# Fitting a minibinder to an AMMECR1 domain

The binder covers a surface of strands, neighboring loops and helical patches on an AMMECR1 domain-containing protein from unclassified Candidatus Gracilibacteria. Every structure here is a model of the two proteins together, and every outcome is a prediction, not a measurement.

Target: MISIAKQVIEYFAKTGKKISIIDLKIDDKTMINEKINCFVTVYLKGEVRGSAGNIKELKDNAIEEIIENTIAAISKDARFQPVSPAEANELKIRIDKISDRTLLKDKSIKTLDPTKVGVIAIKNSYEKMACILPNINPKLLSGEDFINVLKEKLQEPKFNENEYIIYEIKTEVFTSY

Starting binder, 65 residues: MRRRRPSAPLSKALERLVLKFLASPPEEDDDTWEFDPDSPLAKELKGVTKEQFKRAYRRFLHVRS

Mutations are always in the binder. Each mutant is built on and compared with the template, the best design so far, and replaces it only if it improves on it.

## The first helix and the C-terminal tail

Binder L19, in the first helix, rests against target Y126, E127, K128 and M129. What does L19K do?

It is predicted to weaken binding greatly. The mutant cannot be placed reliably, so contacts offer no explanation, though losing leucine's compact, branched packing may contribute.

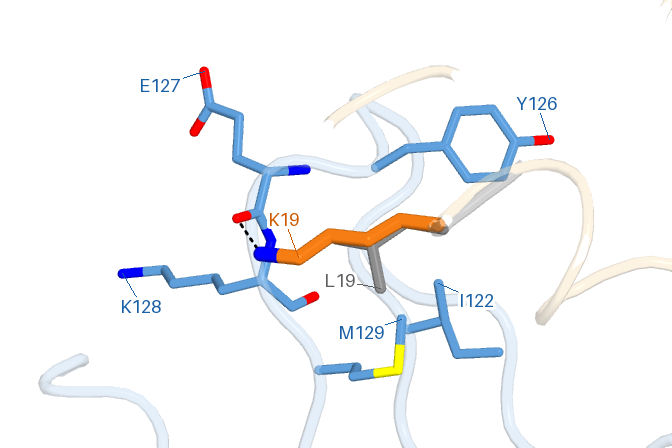
L19K, with the old side chain gray, the new one orange, and target I122 and Y126 to M129 blue. Here and below, any dashes link polar atoms that lie close in one sampled model; the text counts only contacts that most of the models share.

In the binder's tail, H62 grazes target S51, A52 and D77, while R64 grazes target R79 and C131. How does H62Y + R64H fare?

Predicted binding is about the same. Y62 lies against target A72 and K76, but H64 finds no lasting partner and binder A23 loses target Y126. Gains and losses may cancel.

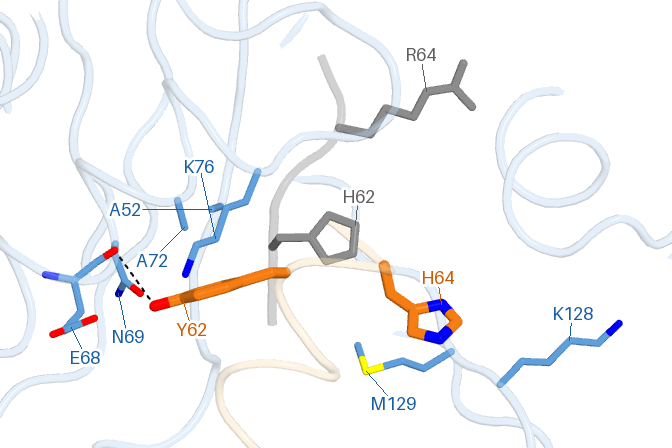
H62Y + R64H near target A52, A72 and K76, with the old binder overlaid on the new pose.

Binder L22 contacts target I55, and its backbone hydrogen-bonds to target R101. What follows from L22I?

The mutation leaves predicted binding essentially unchanged. I22 keeps both interactions and also reaches target M129, suggesting that either aliphatic shape fits here.

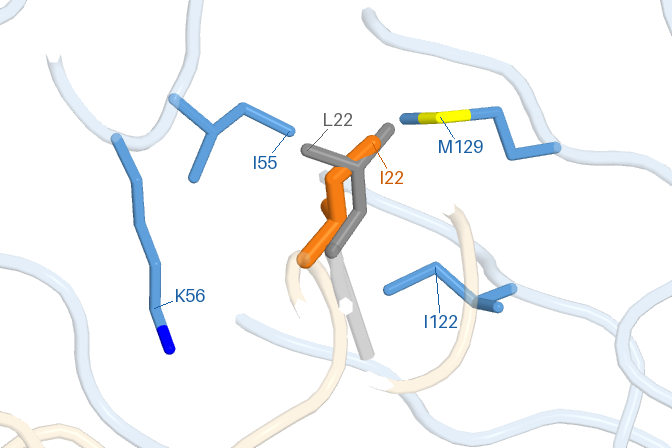
L22I beside target I55, K56 and M129.

Binder E15 brushes target Y126, F60 has no regular partner, and L61 sits against target G53, N54 and M129. What about E15Q + F60W + L61M?

Again, predicted binding hardly moves. Q15 still brushes Y126, W60 skims target E127 to M129, and M61 lets go of M129. Even with a new salt bridge from binder D29 to target K56, the set apparently brings no net benefit.

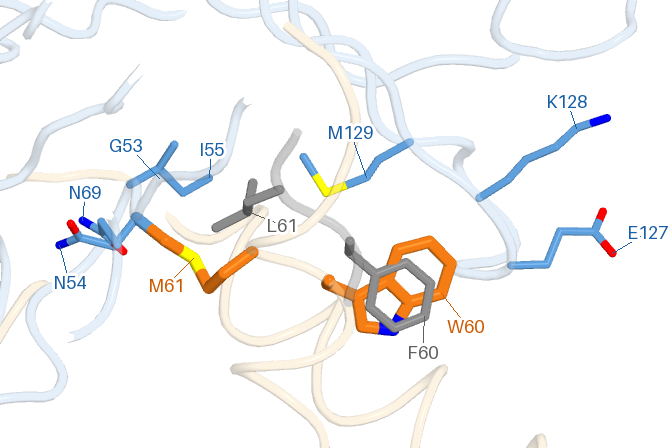
F60W and L61M near target G53, N54 and M129.

How does the template respond if L19R replaces the leucine lying along target Y126 to M129?

The mutation is predicted to weaken binding. No dependable arrangement emerges to show why; in this template, a long, charged side chain may substitute poorly for leucine.

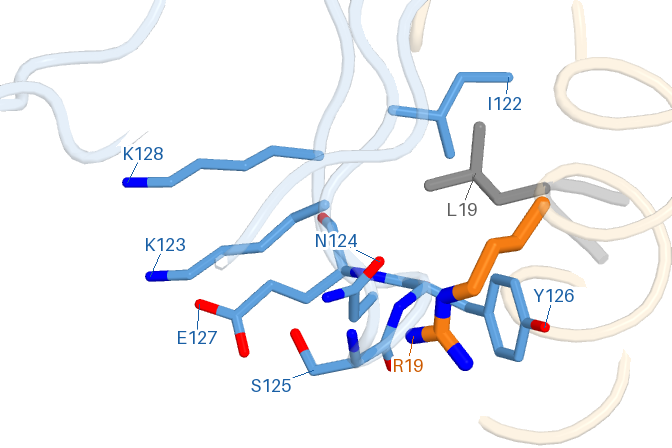
L19R near target I122 to K128, with the mutant overlaid on the earlier design's pose.

Binder L61 covers target G53, N54 and M129, whereas V63 makes no consistent contact. What comes of L61G + V63F?

Together they are predicted to strengthen binding, and this mutant becomes the template. The binder shifts: G61 only grazes the target, while F63 meets M129 and forms a backbone-to-backbone hydrogen bond with G53. Glycine may free the tail to seat the aromatic ring, although neither mutation is tested alone.

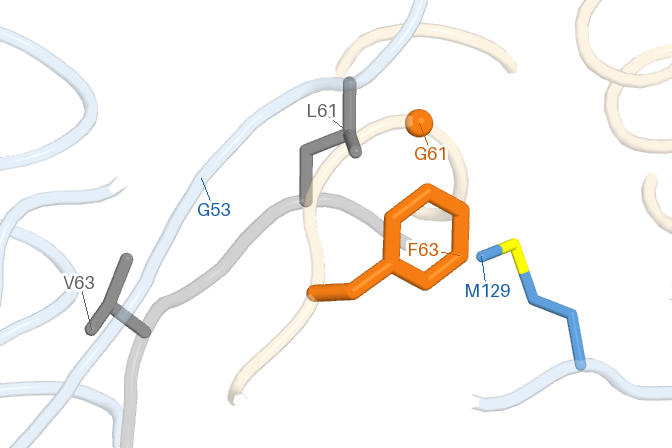
L61G + V63F beside target G53 and M129, with the old binder overlaid on the new pose.

The binder's terminal S65 now touches target F39 and L133 and hydrogen-bonds with S51, R79 and the L133 backbone. What is the effect of S65H?

It is predicted to weaken binding. H65 gains target T41, I136 and K153 but gives up F39 and the bond to L133, and binder R58 nears the like-charged target K59. The larger ring probably disturbs how the tail sits.

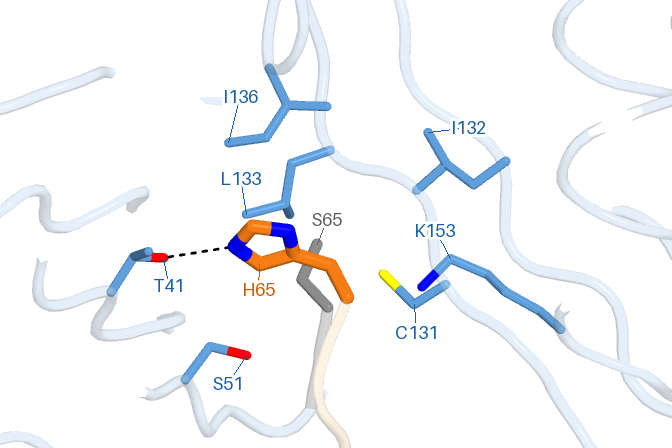
S65H among target T41, L133, I136 and K153.

Binder R64 leans on target D77 and R79, close to the latter's positive charge. What happens with R64P?

Proline is predicted to strengthen binding and joins the template. It makes only glancing contact with target F39, S51, A52, D77 and R79, so the benefit plausibly comes from removing repulsion and stiffening the tail.

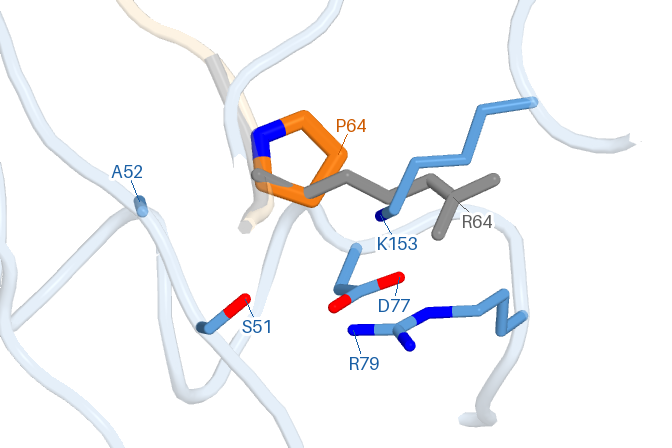
R64P near target S51, D77 and R79.

Binder S11 has no steady partner, L19 still lines target Y126 to M129, and H62 now hydrogen-bonds to target E65. How does S11E + L19R + H62R compare?

The combination is predicted to strengthen binding, and all three mutations carry forward. E11 stays unengaged. R19 keeps leucine's contacts and hydrogen-bonds to the target backbone at Y126 and E127. R62 forms a salt bridge with target E65, hydrogen-bonds to N69 and rests on L58 and E68.

Since L19R alone was unfavorable earlier, R62 on this acidic helix may supply the gain. However, the template has changed too, and no mutation is isolated here.

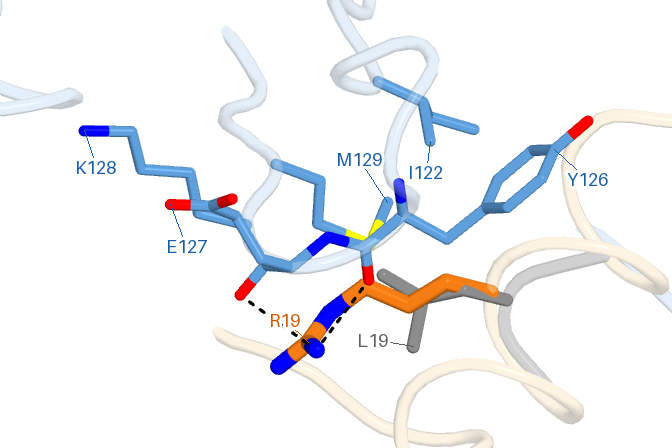
L19R against target Y126, E127, K128 and M129.

Binder R62 holds that acidic helix, while F63 contacts target F39, I55 and M129 and bonds to G53. What does R62Y + F63L do?

This pair is predicted to weaken binding sharply. Y62 merely skims the surface, without the E65 salt bridge or N69 hydrogen bond. L63 keeps the G53 bond but trades target I55 for C131. Lost charge pairing is a likely cause, perhaps compounded by the smaller side chain at 63.

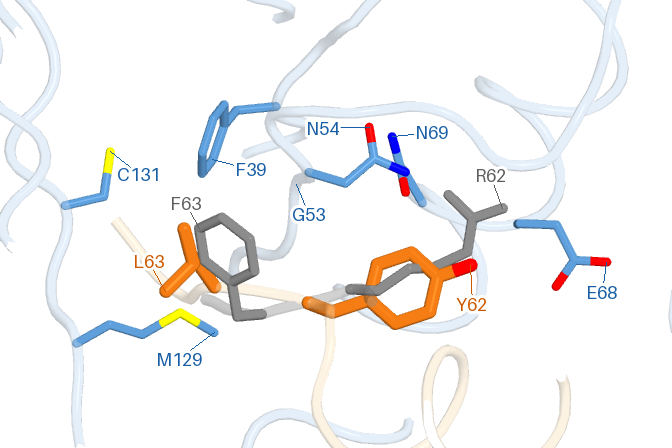
R62Y + F63L near target F39, G53, E68, N69 and M129.

Binder L22 lies against target I55 and K56 and bonds to R101; the backbone of binder P25 bonds to K56. What results from L22F + P25Y?

The mutations are predicted to weaken binding. Those contacts survive and F22 adds target M129, but binder A23 loses target I122, and binder S24 loses backbone bonds to K56 and R101. The added bulk may displace the residues in between.

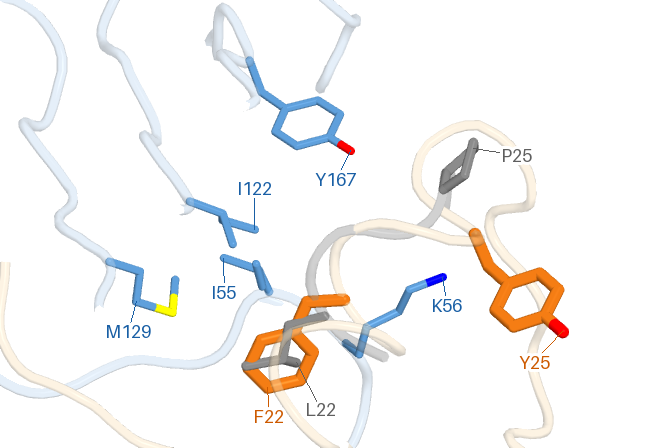
L22F + P25Y beside target I55, K56, I122 and M129.

Binder S65 sits against target F39, C131 and L133, with backbone bonds to S51, R79 and K153 and a side-chain bond to S51. How does S65F fare?

Phenylalanine is predicted to weaken binding. It reaches target T41, V48 and I136 but loses F39 and the side-chain hydrogen bond. As with histidine, wider contact seems not to replace serine's small, polar fit.

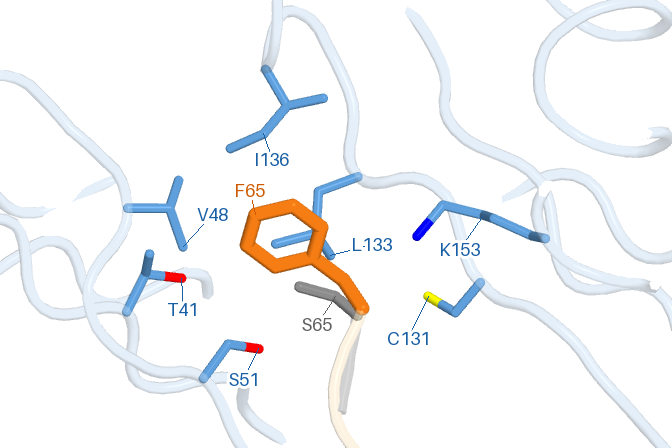
S65F among target T41, V48, S51 and I136.

Binder R16 touches target Y126 and E127, A23 touches target I122 and bonds through its backbone to Y167, and S65 bonds to target S51. What about R16D + A23P + S65G?

These are predicted to weaken binding severely, leaving no trustworthy model of the contacts. Aspartate could repel E127, proline could distort the helix, and glycine lacks serine's hydroxyl, but their effects cannot be separated.

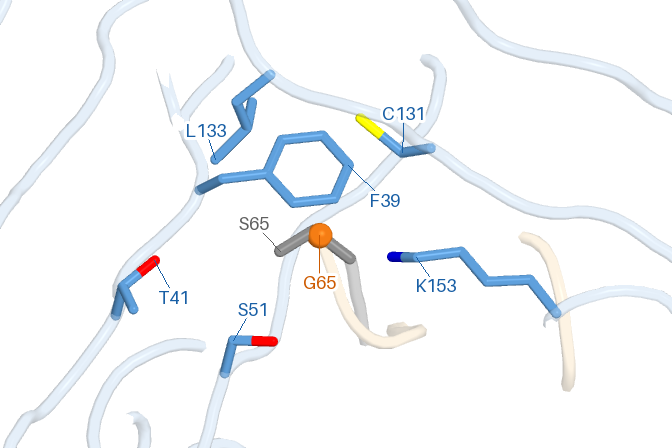
S65G near target F39, S51, C131 and L133.

## Around the target's K56 loop

Binder Y57 hydrogen-bonds to the target backbone at K56 and E57 and rests on L58; binder G61 brushes target G53, N54 and L58. What follows from Y57W + G61Y?

The pair is predicted to weaken binding greatly. The binder's placement becomes uncertain, so crowding of this loop by the larger rings is only a guess.

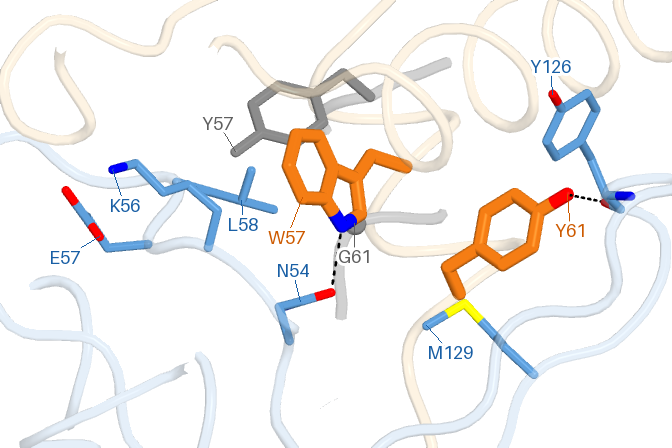
Y57W + G61Y near target N54, K56, E57 and L58.

E28, in a binder loop, has no persistent contact with the target. What does E28I do?

It is predicted to strengthen binding substantially and enters the template. The I28 backbone hydrogen-bonds to target K56, and binder L22 gains target M129. Branched isoleucine may favor a loop shape that presents its backbone to the lysine, though the contacts hardly explain so large a gain.

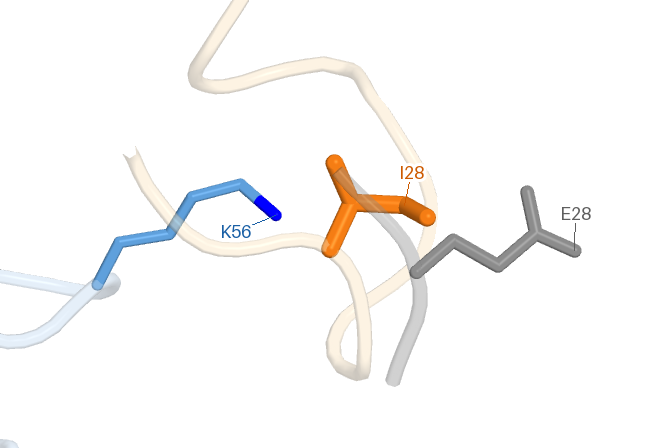
E28I beside target K56.

Binder R3 has no regular partner, S24 hydrogen-bonds to target K56 and Y167, and S65 bonds to target S51 and K153. How does R3P + S24L + S65H compare?

This set is predicted to weaken binding. P3 remains unengaged, and L24 adds a backbone bond to target R101 but lacks the side-chain bond to K56. H65 bonds to target T41 while losing K153 and the side-chain bond to S51. Losing either serine's hydroxyl could matter.

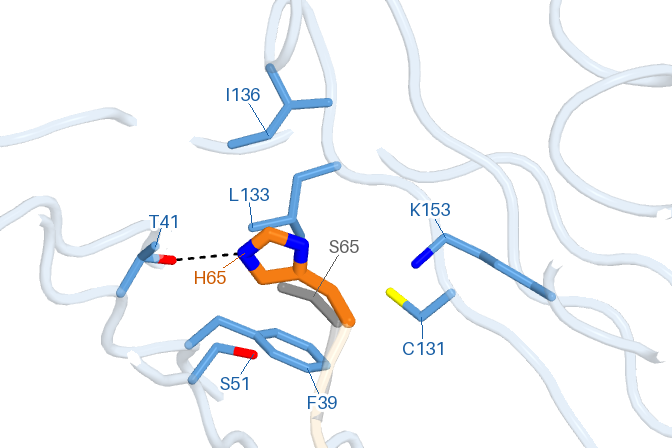
S65H among target F39, T41, S51 and K153.

What happens when Y57L removes the binder tyrosine that bonds to target K56 and E57 and lies on L58?

Predicted binding stays about level, and the template keeps tyrosine. L57 loses the hydrogen bonds and only grazes L58, suggesting that those interactions add little overall.

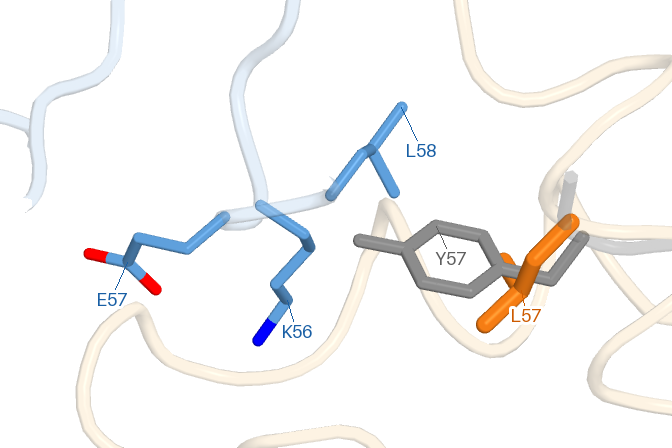
Y57L beside target K56, E57 and L58.

## The whole interface

The best design carries S11E + L19R + E28I + L61G + H62R + V63F + R64P, which together are predicted to strengthen binding greatly over the start.

Its sequence: MRRRRPSAPLEKALERLVRKFLASPPEIDDDTWEFDPDSPLAKELKGVTKEQFKRAYRRFGRFPS

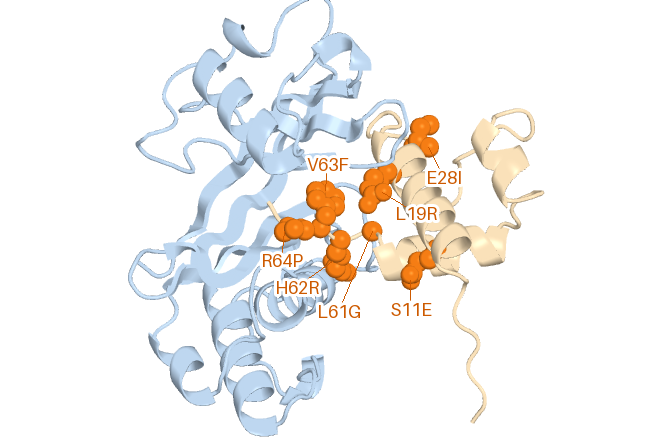
The final complex, with the target pale blue, the binder pale orange and side chains that differ from the start as orange spheres.

The predictions favor a binder tail with glycine at 61, arginine at 62 facing target E65 and N69, and phenylalanine at 63 against target F39, I55 and M129, although these arrived in combinations. Proline suits binder position 64, beside target R79, and small, polar serine suits 65.

Elsewhere in the binder, they favor an aliphatic residue at 22, retaining A23 and S24, and isoleucine at 28, in a loop offering backbone hydrogen bonds to target K56. Binder position 19 covers target Y126 to M129 with leucine or, in the later combination, arginine. Position 57 accepts tyrosine or leucine.

The predictions argue against rings at binder position 65, lysine at 19, replacing R62 and F63 together, and paired bulky aromatics at 22 and 25 or at 57 and 61.